# Nanobody mutations against a molybdopterin synthase sulfur carrier subunit

The site on this target, the molybdopterin synthase sulfur carrier subunit from Bacteroidota, is a helical surface with adjoining loops, where small nonpolar side chains lie among charged and amide groups. A binder has to cover the former without stranding the latter away from water. Every structure and binding outcome here was computed, and none was measured.

Target sequence: MEVKVIAFGKVAEITGKEFSVTASDTDTLKEQLAVQFPQLADMKFAVALNKRVTEENRVLSNNDTVALMPPYSGG

Starting nanobody: QVQLQESGGGLVQAGGSLRLSCAASGNISSIKYMGWYRQAPGKEREFVAGIGRRFILYADSVKGRFTISRDNAKNTVYLQMNSLKPEDTAVYYCAALDRERGRVYWGQGTQVTVSS

Here is the predicted structure of the unmutated complex.
């Protein structure tokens, strides 16, 4: 499944703001990102699938959008 | 504690091949993801290839030329580098990711130099 990823704040400084990932679910997506960007391995960030924050693993479909957000950015 | 030891670097002519190895030892039971990264003089370290339980990833610049593989019995990851180009010249680092503890372990690096 190819999904669009949009990153914010410190996450975007590491990954870039927008890119595509091929993954079957949100856990796999996070694992791939951590391998591609090791700085994320010890960083907390929130994952939103189609504008809804999710803490549990969710299956991805083509055309899904995943947002990566720092846990708190202030302001 | 996890220790990573790279080997297999060296000097090779353009078009040649090298195979890098990265052996992991220590408390490795939670290590499920490993990867190769490289840093050329004056440049930032960049991702080369990564391997996890259900995926393999490559940087676009190495796709079709490099192959990552893993021998779980030996806790060793390999990078087969074919059709080497001078721009592949860099120190190659192995890393192991402990997602449960939020830690990244790095090897010392091995130099790969590709001459024209």
């Amino acid at each position: 499944m190819e999904v669009k990823v949009i990153a914010f704040g410190k996450v975007a400084e590491i990954t870039g703001k927008e890119f595509s990932v091929t993954a079957s679910d949100t856990d796999t997506l996070k694992e791939q990102l951590a391998v591609q960007f090791p700085q994320l391995a010890d960083m907390k960030f929130a994952v939103a699938l189609n504008k809804r924050v999710t803490e549990e693993n969710r299956v991805l479909s083509n055309n899904d959008t995943v947002a990566l957000m720092p846990p708190y950015s202030g302001g | 504690q996890v220790q990573l030891q790279e080997s297999g670097g060296g000097l090779v002519q353009a078009g040649g091949s090298l195979r890098l190895s990265c052996a992991a030892s220590g408390n490795i039971s939670s290590i499920k993801y490993m990867g190769w990264y490289r840093q050329a003089p004056g440049k930032e370290r960049e991702f080369v290839a990564g391997i996890g339980r259900r995926f393999i990833l490559y940087a676009d610049s190495v796709k079709g030329r490099f192959t990552i593989s893993r021998d779980n019995a030996k806790n060793t990851v390999y990078l087969q580098m074919n059709s080497l180009k001078p721009e592949d010249t860099a120190v190659y680092y192995c890393a192991a990711l402990d997602r449960e503890r939020g830690r990244v372990y790095w090897g010392q690096g091995t130099q790969v130099t590709v001459s024209s």

Numbering is sequential along each chain and follows no antibody scheme. In the starting model, binder Tyr33, Phe47, Phe55 and Leu97 surrounded target Val35, and Tyr37 hydrogen-bonded to its backbone. Binder Tyr37, Val104 and Trp106 rested against target Pro38. Each design was made from, and compared with, the best sequence so far, called the template.

## 1. M34I

The M34I variant was predicted to keep about the same affinity. Binder Met34, in CDR1, had only grazed target Val35, and the branched isoleucine made no lasting contact, so there was apparently little to lose. The template was retained.

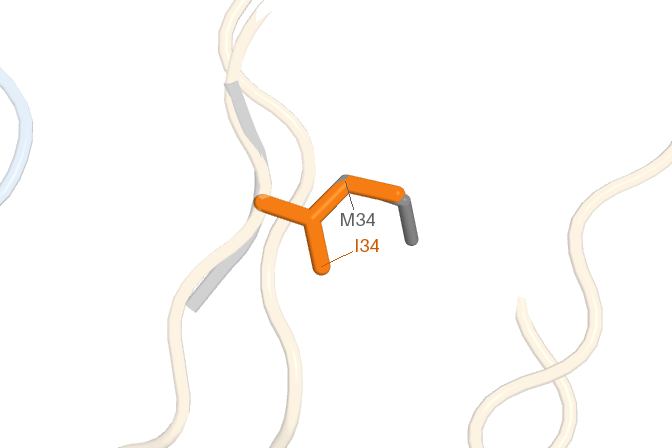
M34I, with no target residue near enough to draw; close-ups show old side chains in gray, new ones in orange and target residues in blue. In every panel, a dashed line is a polar contact in that particular model; the text counts only contacts that most of the models share.

## 2. F55H

Given F55H, the variant was expected to bind less well than the template. Binder Phe55, in CDR2, had lain against target Glu31, Gln32 and Val35, whereas histidine met Thr28 in a shifted pose. Binder Tyr33 and Tyr37 traded their hydrogen bonds to target Glu31 and the Val35 backbone for bonds to Gln32. The smaller, more polar ring probably held this stretch of helix less well.

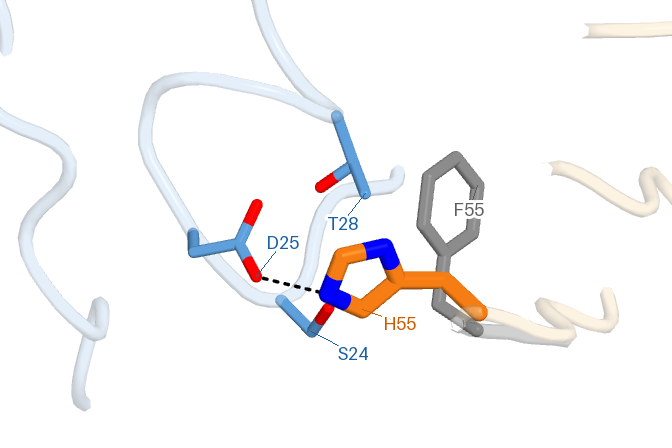
F55H near target Ser24, Asp25 and Thr28, with the old binder laid onto the new pose.

## 3. V104M

In silico, V104M lowered affinity. Binder Val104, in CDR3, had sat against target Pro38, but methionine only skimmed Ala34 and Val35. Binder Leu97 also lost its hold on those residues, although Leu57 reached target Gln36. The longer chain may have disturbed the fit of CDR3.

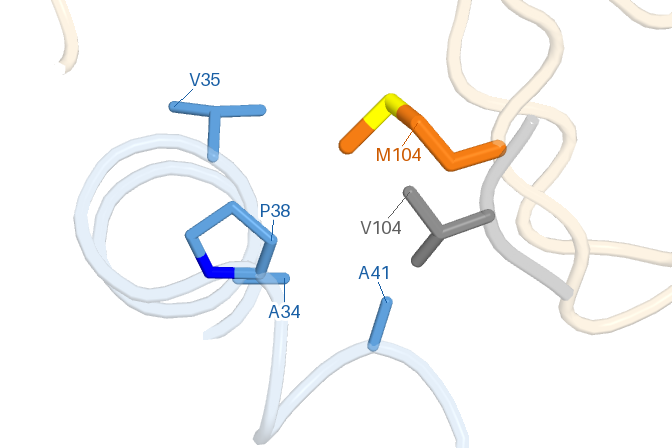
V104M with target Ala34, Val35, Pro38 and Ala41.

## 4. F55N

When F55N was applied, predicted binding weakened greatly, and the nanobody could not be placed reliably. A small amide probably could not replace the broad nonpolar face that phenylalanine laid over target Val35 and the side-chain carbons of Glu31 and Gln32.

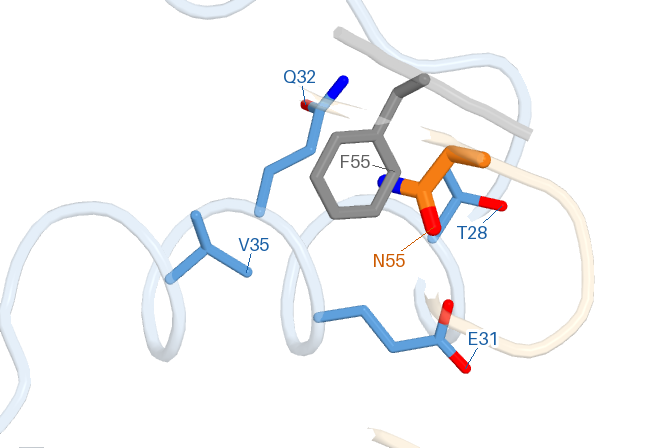
F55N with target Thr28, Glu31, Gln32 and Val35.

## 5. M34Y

The M34Y variant gained predicted affinity and became the template. Tyrosine, like methionine, made only marginal contact with target Val35, so the contacts did not explain the gain. An effect within the nanobody itself was possible.

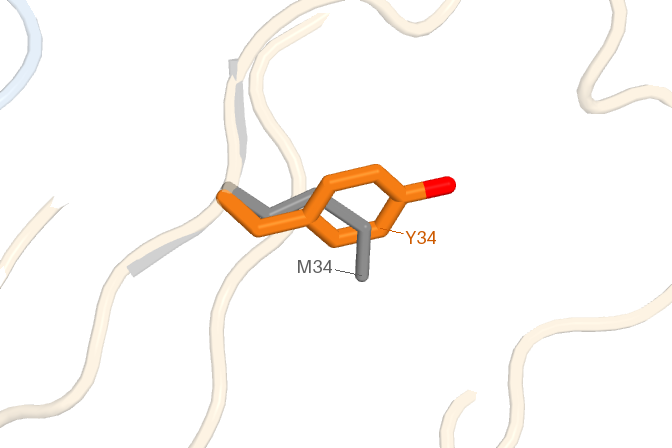
M34Y, with no target residue close enough to draw.

## 6. R103V

With R103V, the variant was expected to roughly equal the template and was not adopted. Neither side chain at this CDR3 position engaged the target steadily, which probably explains why the positive charge was dispensable.

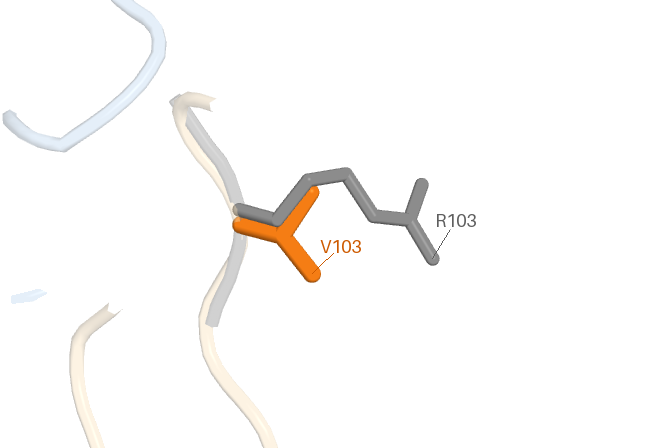
R103V, with no target residue in drawing range.

## 7. F55A

In the models, F55A sharply reduced affinity and left no dependable pose. Alanine removed the ring that covered target Glu31, Gln32 and Val35 without adding polarity. Together with the histidine and asparagine results, this suggested that the position needed bulk as well as nonpolar character.

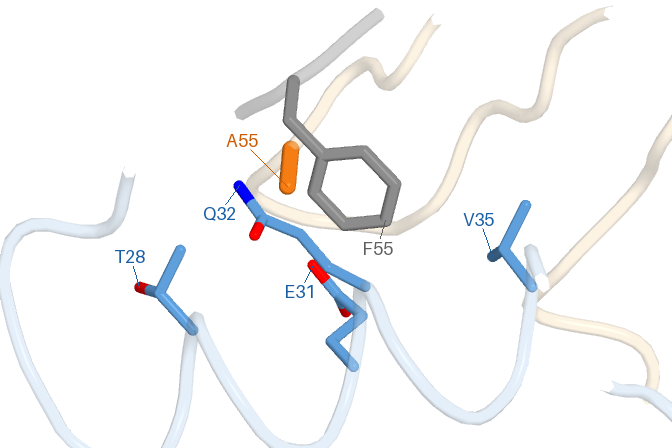
F55A with target Thr28, Glu31, Gln32 and Val35.

## 8. G102R

With G102R applied, modelled binding persisted essentially unchanged, and the template stood. Binder Gly102, in CDR3, had brushed target Ala41 and Asp42. Arginine lay along Asp42 and Lys44, close to the lysine's like charge. Binder Arg54 gained a salt bridge to target Asp25 and a hydrogen bond to Thr28, and binder Leu97 reached target Ala41. Repulsion and the loss of binder Val104's contact with target Pro38 may have offset these additions.

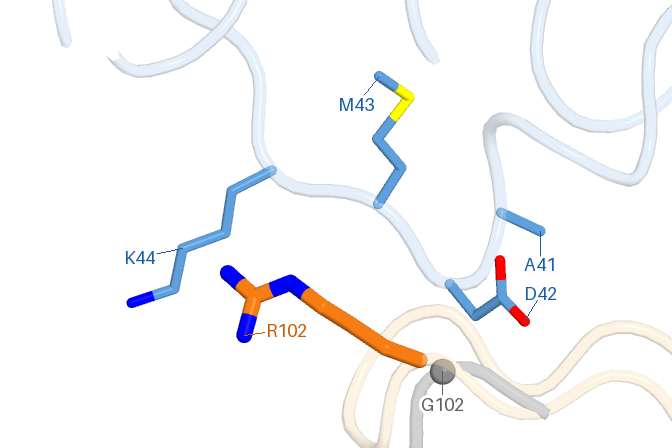
G102R with target Ala41, Asp42, Met43 and Lys44.

## 9. R99Q

The R99Q variant roughly kept its predicted affinity and was set aside. Binder Arg99, in CDR3, had leaned on target Ala34, while glutamine only glanced off Glu31. The salt bridge from binder Arg54 to target Asp25 appeared again, also without net benefit. The charge at position 99 seemed unnecessary.

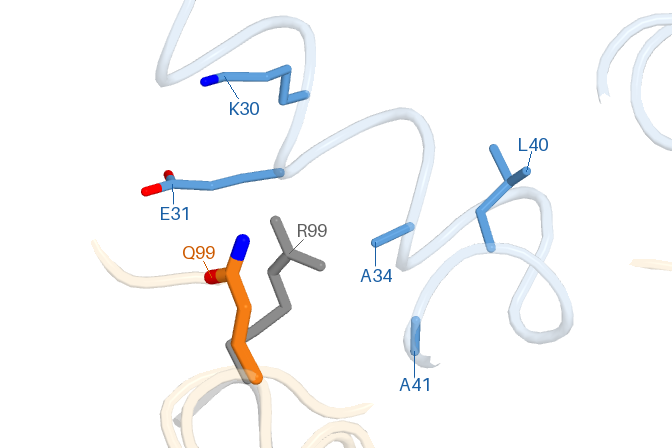
R99Q with target Lys30, Glu31, Ala34, Leu40 and Ala41.

## 10. Y33F, F55M and V104I

Given Y33F, F55M and V104I, the variant was expected to fall far short of the template, and its placement was uncertain. The mutations removed the CDR1 hydroxyl that bonded to target Glu31, replaced the CDR2 ring with a flexible chain, and enlarged the CDR3 residue facing target Pro38. Loss of the ring fitted the earlier results at binder position 55, but no mutation could be singled out.

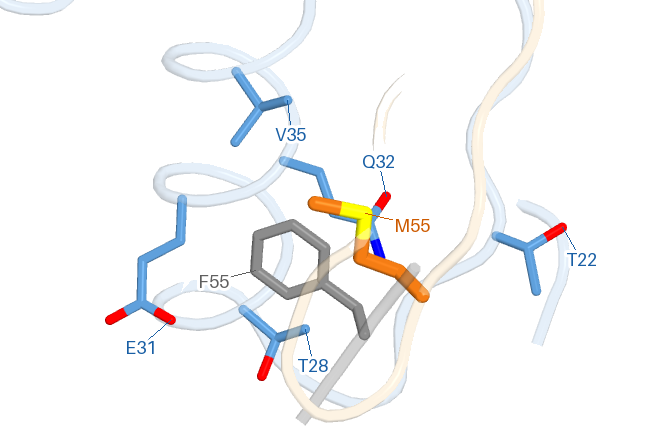
F55M with target Thr22, Thr28, Glu31, Gln32 and Val35.

## 11. G50I

In silico, G50I lowered affinity greatly, and no convincing complex emerged. Binder Gly50, in CDR2, had been just within reach of target Val35. A branched side chain probably crowded the helix or the neighbouring binder residues that held it.

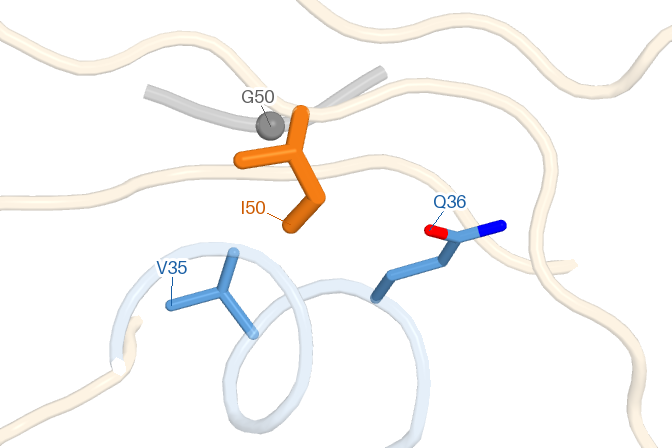
G50I with target Val35 and Gln36.

## 12. R99V

When R99V was applied, predicted binding stayed about level, leaving the template in place. Arginine's contact with target Ala34 gave way to faint contacts with Ala34 and Ala41. Valine matched these alanines chemically but was perhaps too short to settle against them.

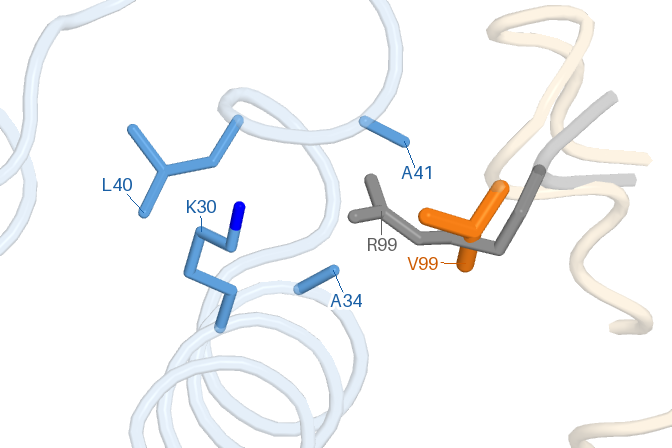
R99V with target Lys30, Ala34, Leu40 and Ala41.

## 13. Y33V

The Y33V variant gained computed affinity and was carried forward with M34Y. Valine in CDR1 gave up tyrosine's hydrogen bond to target Glu31 but still pressed against Glu31 and Val35. Binder Arg54 formed its salt bridge to target Asp25, while binder Arg99 and Val104 drew back from target Ala34 and Pro38, respectively. The compact side chain may have let the helix seat better. The salt bridge was unlikely to be the whole reason, since it had also accompanied neutral outcomes.

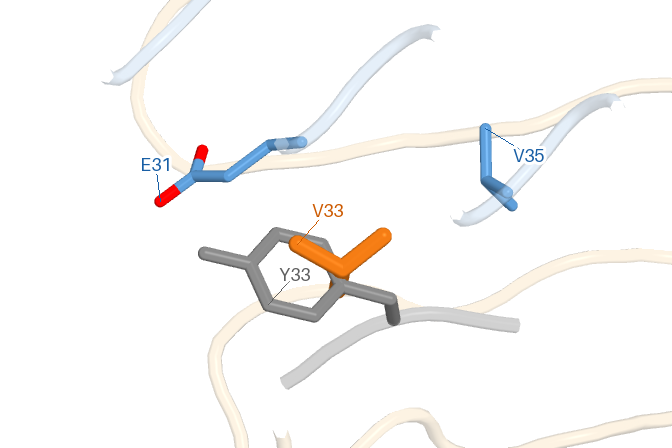
Y33V with target Glu31 and Val35.

## 14. I28L

Given I28L, the variant was expected to bind about as well as the template and was not kept. Neither isomer at this CDR1 position made sustained contact with the target. Binder Leu97 reached target Ala41, without evident benefit.

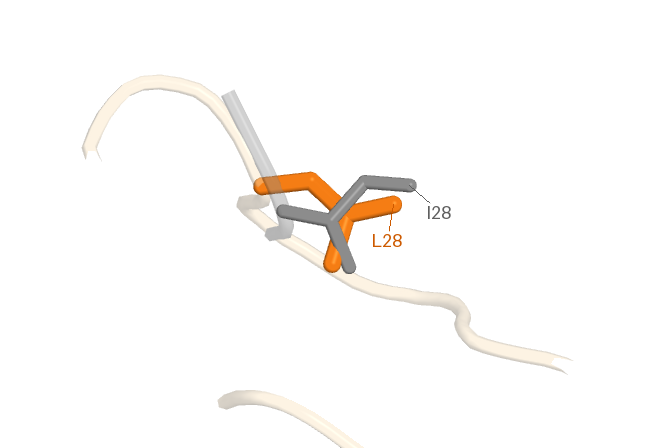
I28L, with no target residue near enough to show.

## 15. S30T

In silico, S30T left affinity much the same, and the template was retained. This CDR1 position had no stable target contact before or after, so the added methyl group presumably had nothing on the target to cover.

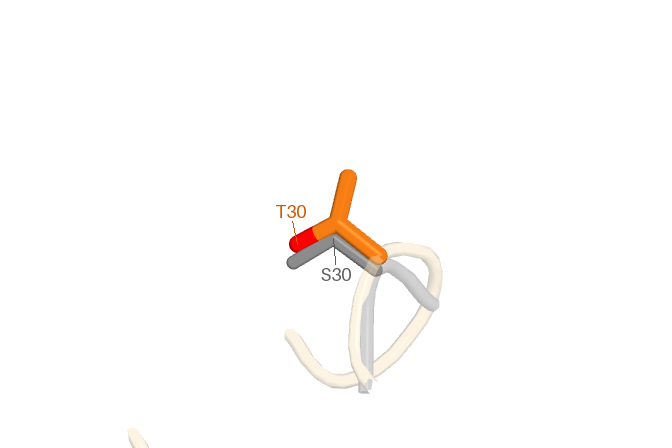
S30T, with no target residue within drawing distance.

## 16. I28L, R99L and G102R

When I28L, R99L and G102R were applied, predicted binding strengthened, and all three entered the template. Binder Leu28 remained clear of the target. In CDR3, Arg99 had by now only grazed target Ala34, whereas leucine nestled against Glu31, Ala34 and Ala41. Binder Arg102 replaced glycine's slight contacts by extending over target Asp42, Met43 and Lys44, still near the like charge. Binder Leu97 added contact with target Ala41.

Leucine's nonpolar reach at position 99 was a plausible contributor, because I28L and G102R had each been neutral alone. However, R99L was never tested separately, and G102R had been tested on an earlier template, so the gain belonged to the combination.

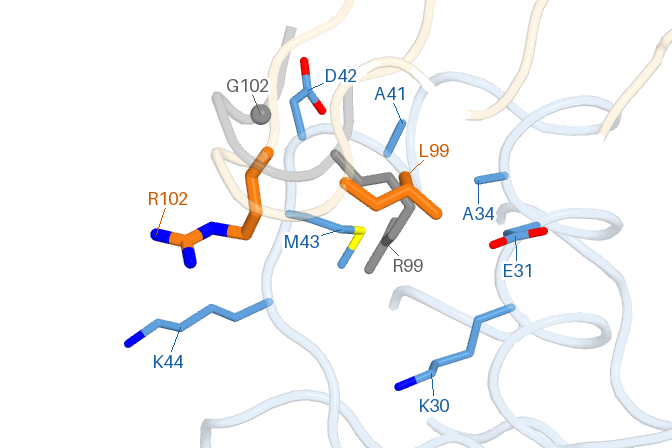
R99L and G102R with target Lys30, Glu31, Ala34, Ala41, Asp42, Met43 and Lys44.

## 17. L57P, L97I and V104I

The variant carrying L57P, L97I and V104I lost predicted affinity. In CDR2, proline gave up leucine's contact with target Gln32 and merely brushed Val35. In CDR3, Ile97 kept target Ala34 and Val35 but lost Ala41, while Ile104 added target Pro38 to its Ala41 contact. Binder Leu99 reached target Lys30, but binder Phe55 and Arg102 lost target Val35 and Met43, respectively. Proline's backbone constraint may have displaced the nearby Phe55, although the individual effects were not separable.

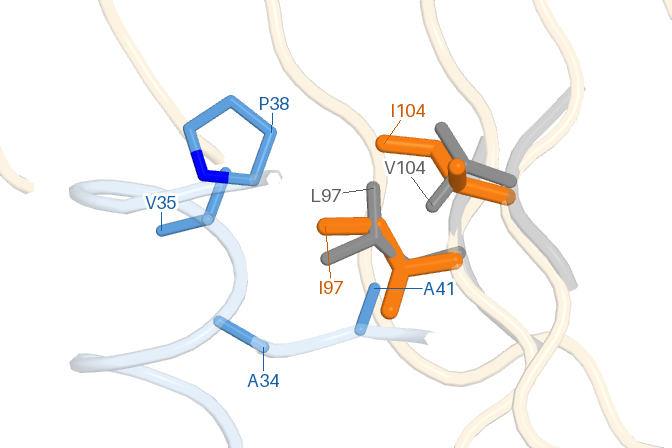
L97I and V104I with target Ala34, Val35, Pro38 and Ala41.

## 18. G50L

Given G50L, the variant was expected to fall far below the template, with no trustworthy binding arrangement. Leucine branches farther from the backbone than isoleucine, yet it too replaced glycine poorly. The space beside target Val35 probably could not take a side chain of this size.

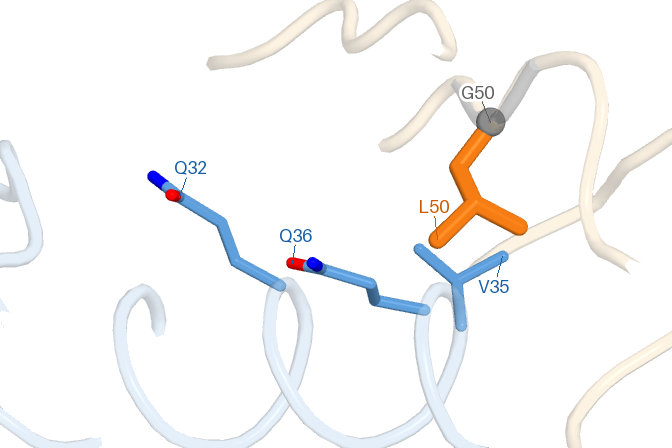
G50L near target Gln32, Val35 and Gln36, with the variant laid onto the earlier design's pose.

## Final design and preferences of the site

The best design was design 16, which carried I28L, Y33V, M34Y, R99L and G102R. It was predicted to bind far better than the starting nanobody, with a confidently modelled interface.

Final nanobody: QVQLQESGGGLVQAGGSLRLSCAASGNLSSIKVYGWYRQAPGKEREFVAGIGRRFILYADSVKGRFTISRDNAKNTVYLQMNSLKPEDTAVYYCAALDLERRRVYWGQGTQVTVSS

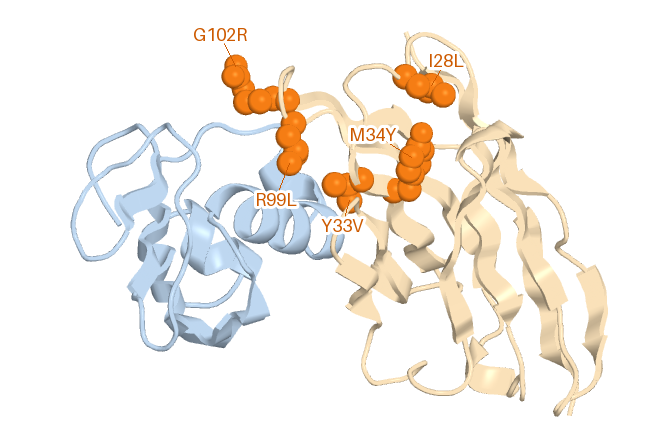
The final complex, with the target in pale blue, the binder in pale orange and side chains that differ from the start as orange spheres.

The predictions favored a close nonpolar fit around target Val35. In the binder, this meant phenylalanine at 55, a compact valine in preference to tyrosine at 33, and glycine at 50. Framework Tyr37, Phe47 and Trp106, which were never varied, covered target Val35, Gln36 and Pro38, with Tyr37 bonding to the backbone. Tyrosine was favored at binder position 34 for reasons the contacts did not reveal.

The best models also covered target Ala34 and Ala41 using binder Leu97, Leu99 and Val104, and kept binder Leu57 against target Gln32. At the edges, binder Arg54 paired with target Asp25, and binder Arg102 was tolerated beside target Lys44. Binder positions 28, 30 and 103 were indifferent to the single substitutions tried.

The predictions argued most strongly against small or polar replacements for binder Phe55 and bulky side chains at 50. They also disfavored methionine at 104 and the combination of Pro57, Ile97 and Ile104.